# Reading a nanobody's interface with a DUF4258 protein

The starting design is a nanobody modelled against a bacterial DUF4258 domain-containing protein.

Target: MIRYDPHAFFQINRREILTSLVEETIANPDKIETKGNKCSFLKCYPERRKMLRVVTREDDHEYVITAYFDRRKPCG

Starting design: QVQLQESGGGLVQPGGSLRLSCAASGSIEKIVFMGWYRQPPGKQREWVATILQSGPIYYADSVKGRFAISRDNAKNTVYLQMNDLKPEDTAVYYCNALRNSRMSWGQGTQVTVSS

Here is the predicted structure of the unmutated complex.
Amino acid sequence: MIRYDPHAFFQINRREILTSLVEETIANPDKIETKGNKCSFLKCYPERRKMLRVVTREDDHEYVITAYFDRRKPCG
Amino acid sequence: QVQLQESGGGLVQPGGSLRLSCAASGSIEKIVFMGWYRQPPGKQREWVATILQSGPIYYADSVKGRFAISRDNAKNTVYLQMNDLKPEDTAVYYCNALRNSRMSWGQGTQVTVSS
Repeated sequence: MIRYDPHAFFQINRREILTSLVEETIANPDKIETKGNKCSFLKCYPERRKMLRVVTREDDHEYVITAYFDRRKPCG
Repeated sequence: QVQLQESGGGLVQPGGSLRLSCAASGSIEKIVFMGWYRQPPGKQREWVATILQSGPIYYADSVKGRFAISRDNAKNTVYLQMNDLKPEDTAVYYCNALRNSRMSWGQGTQVTVSS
């Protein structure tokens, strides 16, 4: 089951990101990046013209640390 | 490394059913998820379904209600039950698995839905 850090849940809600998009991005990523103890799942949402970045623990890809649409990574 | 072997593809009439299998072997501990993609003739590969190691299941909209993914952990095998098949479901179906932030792919199995 995908679990959310309490701070991550607050930020995702504040950013108006549906958890369904977060979970879809983990389930069907366009790109996966690893840095240190974190893993990022990235997926293009053409309707939004942006990449959604979902950050998880590297040792637990079902534990979400944060998620946001990365304005530095347009797609479309 | 994870090795994946698909089976169960074939020729079927519209409205028919097939069950695909994908057996995982090799370094299978800590697989994060397994799933299915398909590549229709002349088109890009598209996502079909994913099952996470902890159990949650996700489907592409085009197959919801017709396809069912499941897993047998004892056999390290995932299945794709495909019902009410349509000509547009014709594709090479690929199994995938995520382990250690690395995606592994099978070689694919052909599904042809034709009268």

Numbering runs sequentially along each chain, without an antibody scheme. The binder's CDR2 lies across the target's Met1, Ile2, Glu23, Ala27 and Glu62. Its framework meets the target's Asn28 through Tyr37 and Trp47, CDR1 touches the target's His61, and CDR3 reaches a strand surface at Ile32, Thr34 and Phe41.

Every structure and binding outcome here is computed, not measured. Each step edits the baseline, the best design so far, and is judged against it.

## Step 1: Tyr58→Glu

In CDR2, Tyr58 hydrogen-bonds to the target's Glu23 and packs against it and Ala27. What is Tyr58→Glu likely to do to binding?

Likely diminish it sharply, and no reliable pose emerges. Glutamate removes the ring and probably puts a negative charge beside the target's own.

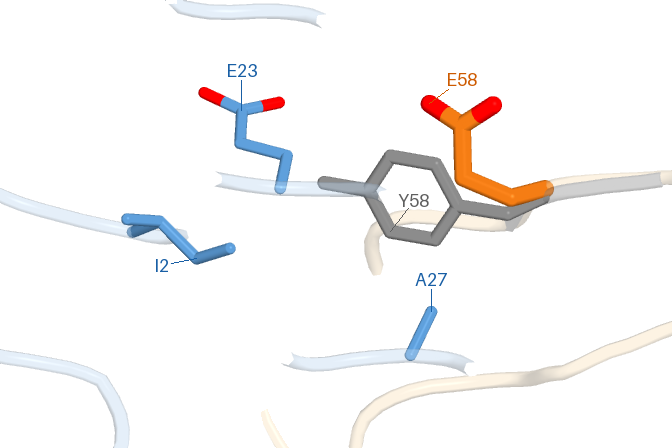
Tyr58→Glu overlaid on the earlier pose near Ile2, Glu23 and Ala27, with the old side chain gray, the new one orange and target residues blue. These views use one predicted model apiece and draw its polar contacts as dashes; a bond that most other predictions lack is treated as absent in the text.

## Step 2: Ser54→Pro and Tyr58→Ser

Ser54, also in CDR2, hydrogen-bonds to the target's Glu62 and Met1 backbone, while Tyr58 covers Glu23 and Ala27. Are Ser54→Pro and Tyr58→Ser bad news for binding?

Yes, predicted binding suffers badly, and the pose is uncertain. Proline lacks serine's hydroxyl and backbone NH, and serine falls short of tyrosine's reach. Either edit could be responsible.

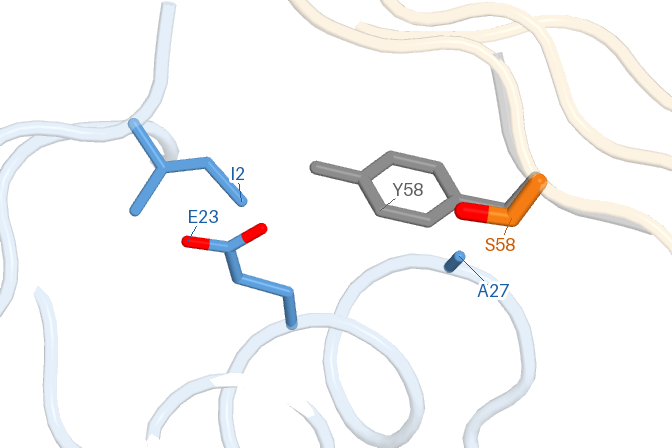
Tyr58→Ser overlaid on the earlier pose near the target's Ile2, Glu23 and Ala27.

## Step 3: Ser54→Phe

Ser54 bonds to the target's Glu62 through both backbone and side chain, and also to Met1. Compared with the baseline, does Ser54→Phe improve binding?

No, predicted binding declines steeply, with no dependable placement. A bulky ring without a hydroxyl probably cannot fit this polar spot.

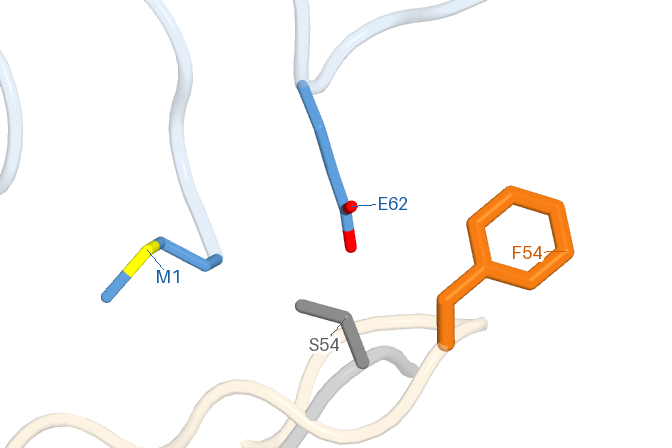
Ser54→Phe beside the target's Met1 and Glu62.

## Step 4: Gln53→Lys

Gln53 in CDR2 only grazes the target's Glu62. With Gln53→Lys, is binding tightened or loosened?

Tightened, by the look of the prediction, and this becomes the baseline. Lysine also just brushes Glu62, so contacts do not explain the gain. Longer-range attraction between opposite charges might.

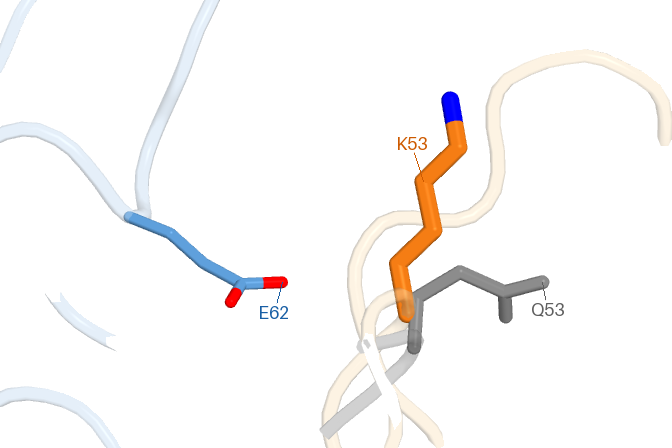
Gln53→Lys beside the target's Glu62.

## Step 5: Tyr58→His

Tyr58 rests on the target's Ala27 and bonds to Glu23. What is Tyr58→His likely to do to binding?

Likely weaken it greatly, leaving the pose unresolved. Histidine is aromatic and can donate a hydrogen bond, but may be too short to do so here.

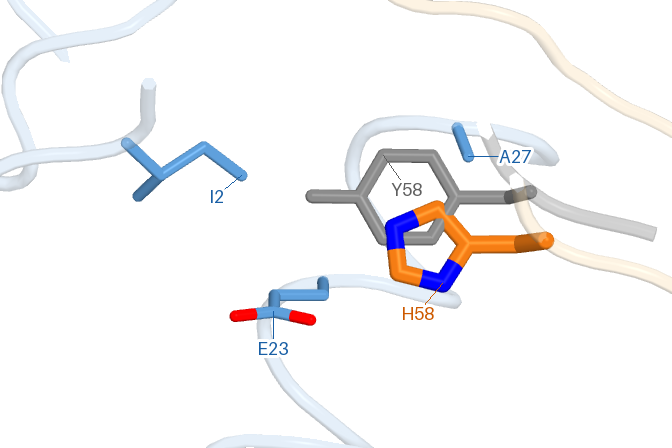
Tyr58→His beside the target's Ile2, Glu23 and Ala27.

## Step 6: Leu98→Phe

Leu98 in CDR3 packs against the target's Ile32 and Phe41. Is Leu98→Phe bad news for binding?

Yes, predicted binding suffers heavily, and the model settles on no trustworthy pose. The patch is hydrophobic, but a rigid ring may be too large for it.

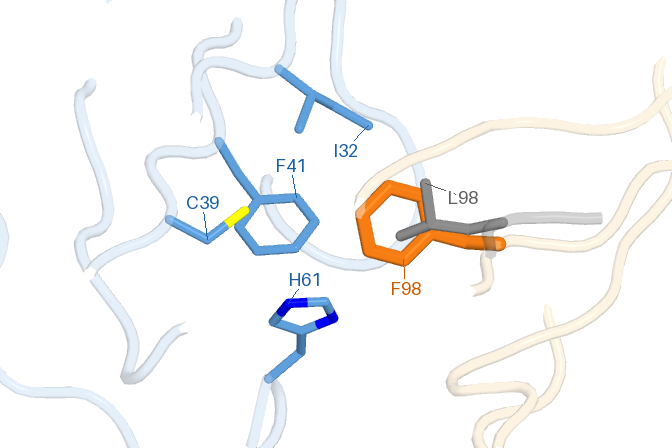
Leu98→Phe among the target's Ile32, Cys39, Phe41 and His61.

## Step 7: Leu52→Thr

Leu52 in CDR2 leans on the target's Ile2 and Glu62. Does Leu52→Thr improve on the baseline's binding?

No, predicted binding falls a long way, without a convincing pose. Shorter, more polar threonine probably leaves the space beside Ile2 unfilled.

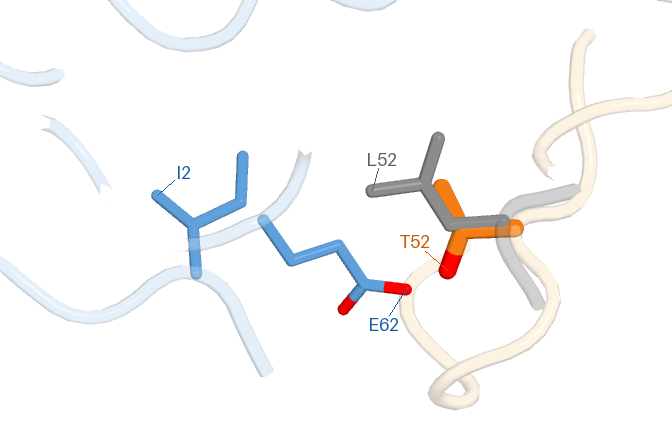
Leu52→Thr overlaid on the earlier pose near the target's Ile2 and Glu62.

## Step 8: Phe33→Val

Phe33 in CDR1 lightly touches the target's Ile26, Ala27, Pro29 and Phe41. With Phe33→Val, is binding tightened or loosened?

Much loosened, the model suggests, and the placement is unreliable. Despite its faint contacts, the ring may fill space that short, branched valine cannot.

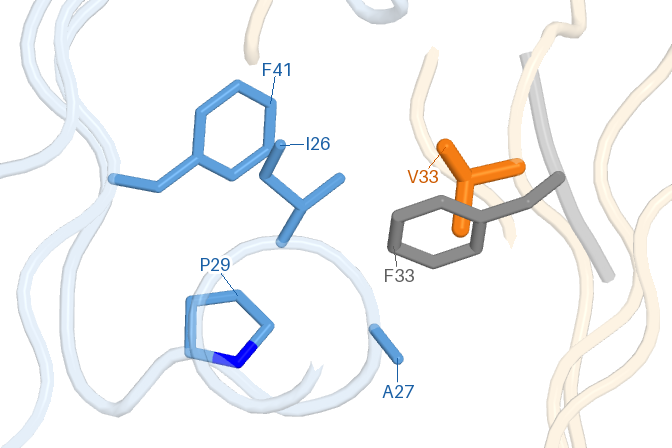
Phe33→Val facing the target's Ile26, Ala27, Pro29 and Phe41.

## Step 9: Lys53→Tyr

Lys53 sits at the edge of the target's Glu62. What is Lys53→Tyr likely to do to binding?

Likely diminish it greatly. Tyrosine makes the same glancing contact, so the cause is unclear, though losing the positive charge would fit step 4.

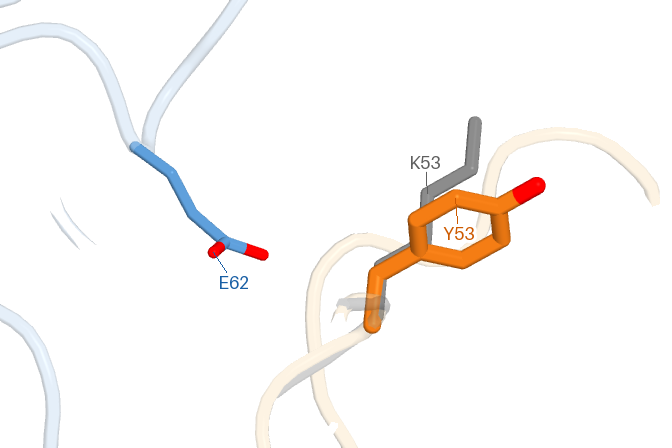
Lys53→Tyr beside the target's Glu62.

## Step 10: Tyr58→Trp

Tyr58 offers a ring to the target's Ala27 and a hydrogen bond to Glu23. Is Tyr58→Trp bad news for binding?

Yes, predicted binding drops steeply, and no clear pose remains. Tryptophan is wider and carries its donor elsewhere, so the site seems to need more than aromatic character.

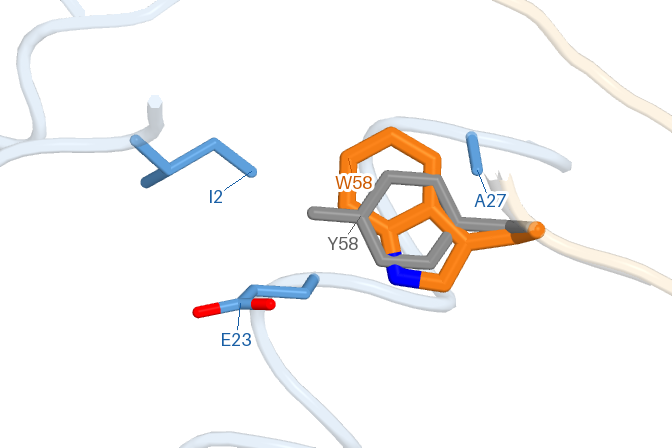
Tyr58→Trp overlaid on the earlier pose near the target's Ile2, Glu23 and Ala27.

## Step 11: Thr50→Ile

Thr50 in CDR2 packs on the target's Ala27 and hydrogen-bonds to its backbone. Does Thr50→Ile bind better than the baseline?

No, predicted binding is far weaker, and the pose is in doubt. Isoleucine keeps the branching but replaces the hydroxyl with hydrocarbon, probably leaving that backbone unpartnered.

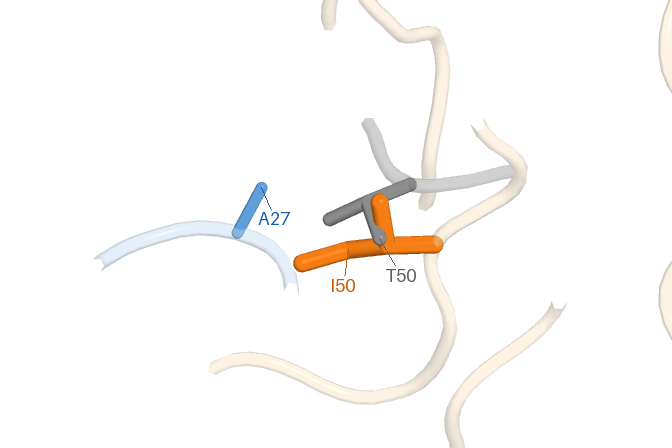
Thr50→Ile beside the target's Ala27.

## Step 12: Phe33→Lys and Ser101→Asp

Phe33 skims the target's Ile26, Ala27, Pro29 and Phe41. In this baseline, CDR3's Ser101 only brushes the target around Thr34. With Phe33→Lys and Ser101→Asp, is binding tightened or loosened?

Tightened, according to the model, and both edits join the baseline. Lys33 hydrogen-bonds to the target's Ala27 backbone and packs on Pro29, while Asp101 bonds to and rests on Thr34. The binder's Trp47 also gains contact with the target's Ala27, and Leu52 with Ile26. Firmer polar contacts probably help, but neither edit can be credited alone.

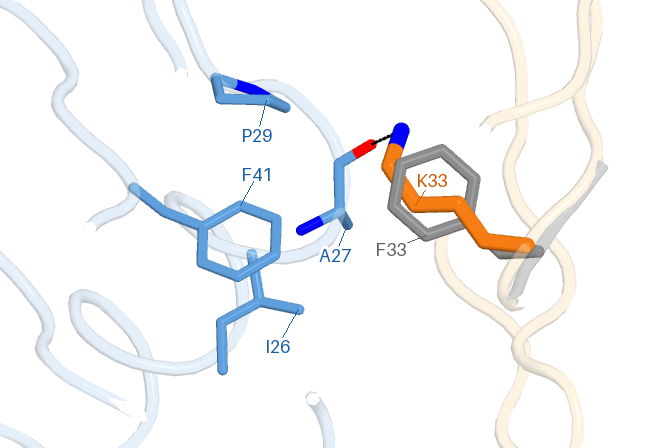
Phe33→Lys facing the target's Ile26, Ala27, Pro29 and Phe41.

## Step 13: Leu98→Ile

Leu98 still lies against the target's Ile32 and Phe41. What is Leu98→Ile likely to do to binding?

Likely reduce it severely. The isomer keeps the target's Ile32 but trades Phe41 for Pro29. The binder's Met103 also meets Pro29, while Trp47 leaves Ala27. Taken with step 6, this suggests leucine's particular shape matters.

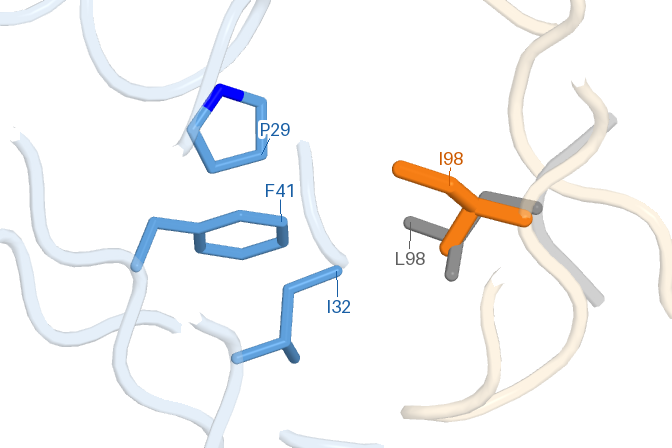
Leu98→Ile among the target's Pro29, Ile32 and Phe41.

## Step 14: Lys33→Tyr and Tyr58→Phe

Lys33 engages the target's Ala27 backbone and Pro29, and Tyr58 bonds to Glu23. Are Lys33→Tyr and Tyr58→Phe bad news for binding?

Yes, predicted binding suffers. Tyr33 bonds to the target's Ile26 backbone and packs on Ile26 and Ala27. Phe58 packs on Ile2, Glu23 and Ala27 but loses the hydrogen bond. Other contacts go too: the binder's Trp47 with Ala27, Leu52 with Ile26, and a backbone bond Lys53 makes to Glu62 in this baseline. This step alone cannot separate the edits.

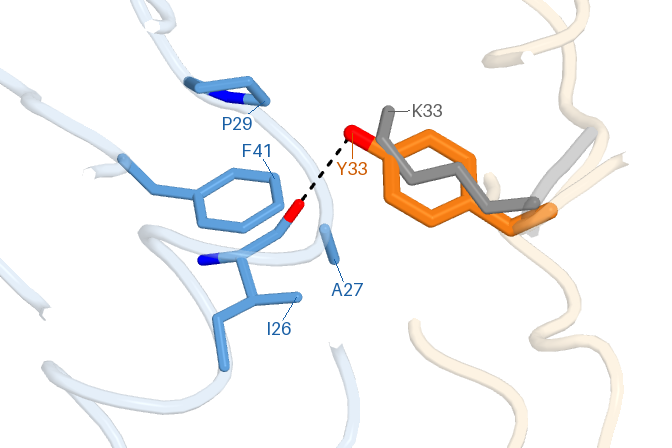
Lys33→Tyr facing the target's Ile26, Ala27, Pro29 and Phe41.

## Step 15: Thr50→Tyr and Met103→Tyr

Thr50 bonds to the target's Ala27 backbone, and CDR3's Met103 hardly reaches the target's Ile32. Do Thr50→Tyr and Met103→Tyr improve binding over the baseline?

No, predicted binding declines drastically, with no credible pose. Crowding at position 50 would fit step 11, though the edit at 103 may contribute.

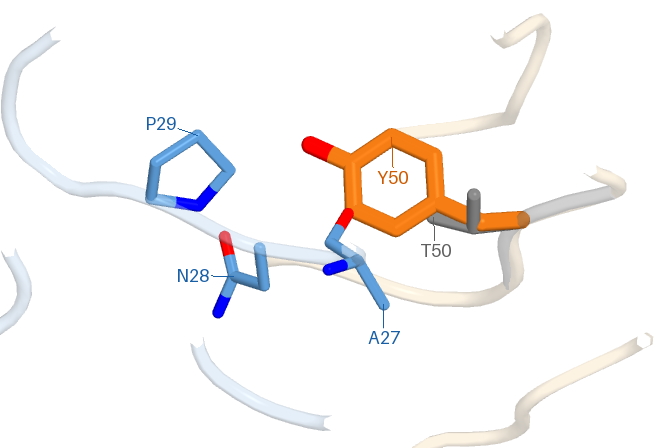
Thr50→Tyr overlaid on the earlier pose near the target's Ala27, Asn28 and Pro29.

## Step 16: Lys53→Tyr and Asn100→Ser

Lys53's backbone bonds to the target's Glu62, and CDR3's Asn100 grazes His61. With Lys53→Tyr and Asn100→Ser, is binding tightened or loosened?

Greatly loosened, in the prediction. Tyr53 loses that bond, Ser100 only skims the target's Glu58 and His61, and the binder's Leu52 leaves Ile26. Step 9 makes Tyr53 the likelier cause.

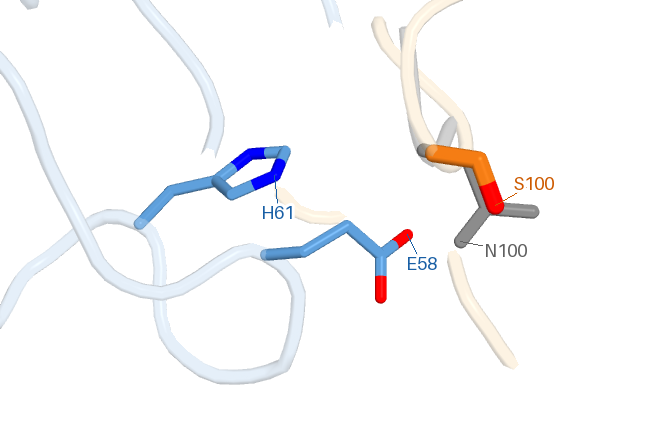
Asn100→Ser beside the target's Glu58 and His61.

## Step 17: Lys33→Tyr

Lys33 spans the target's Ala27 backbone and Pro29. What is Lys33→Tyr alone likely to do to binding?

Likely very little, so the baseline keeps lysine. Tyr33 again bonds to the target's Ile26 backbone and packs on Ile26 and Ala27. The Trp47, Leu52 and Lys53 contacts lost in step 14 disappear again, while the binder's Asn100 gains a backbone bond to the target's His61. These changes seem to balance, which points to Tyr58's missing hydroxyl as the cost in step 14.

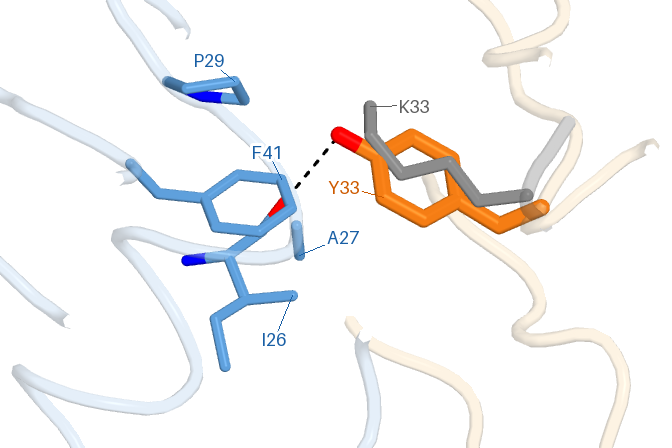
Lys33→Tyr facing the target's Ile26, Ala27, Pro29 and Phe41.

## Step 18: Val32→Ser

Val32 in CDR1 packs against the target's His61. Is Val32→Ser bad news for binding?

No, good news: predicted binding rises, and the edit is kept. Serine still packs on His61 and adds a hydrogen bond, which probably suits that polar ring better. The binder's Leu98 now reaches His61 too, although Trp47 loses Ala27.

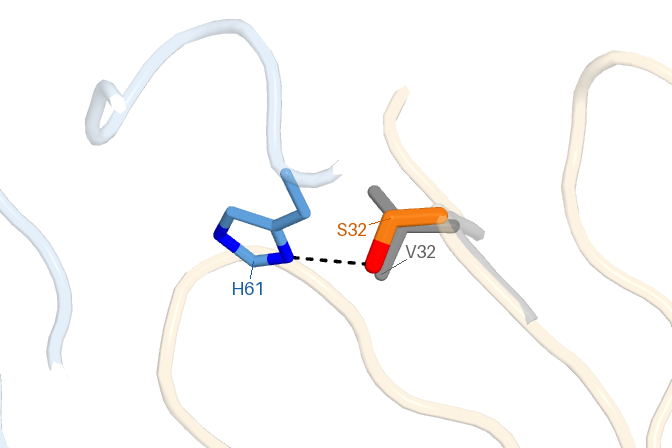
Val32→Ser beside the target's His61.

## What this target wants from a binder

The best design carries Val32→Ser, Phe33→Lys, Gln53→Lys and Ser101→Asp. It has a confidently modelled interface and is predicted to bind far better than the start.

Final design: QVQLQESGGGLVQPGGSLRLSCAASGSIEKISKMGWYRQPPGKQREWVATILKSGPIYYADSVKGRFAISRDNAKNTVYLQMNDLKPEDTAVYYCNALRNDRMSWGQGTQVTVSS

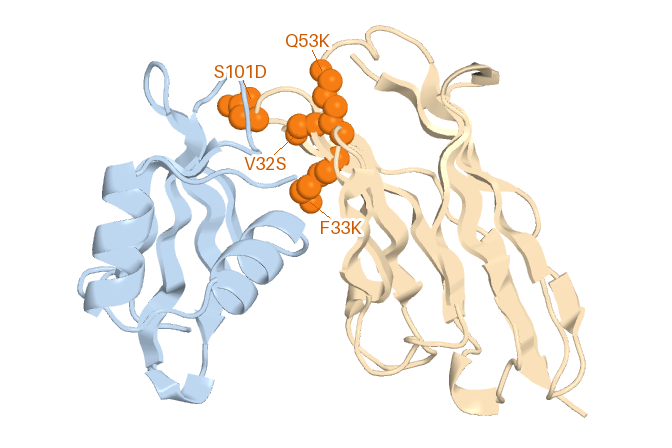
The final complex, with the target pale blue, the binder pale orange and side chains that differ from the start as orange spheres.

The predictions favor keeping the CDR2 core: Thr50's small hydroxyl side chain at the target's Ala27 backbone, Leu52 against Ile2, Ser54 between Met1 and Glu62, and Tyr58's ring and hydroxyl at Glu23. They favor leucine at binder position 98, over the target's Ile32 and Phe41. The binder's Tyr37 and Trp47 at the target's Asn28, and Pro56 at Met1, remain in contact but are untested.

Around that core, they favor serine at 32 for the target's His61, lysine at 53 near Glu62, and a long side chain at 33 that can bond to the target's backbone, either lysine or tyrosine. Asp101 ends up packing on the target's Thr34 without its hydrogen bond, and its own contribution is unresolved.

The predictions argue against bulk at binder positions 50 and 54, shorter side chains at 33 and 52, tyrosine at 53, and even close substitutes at 58 and 98.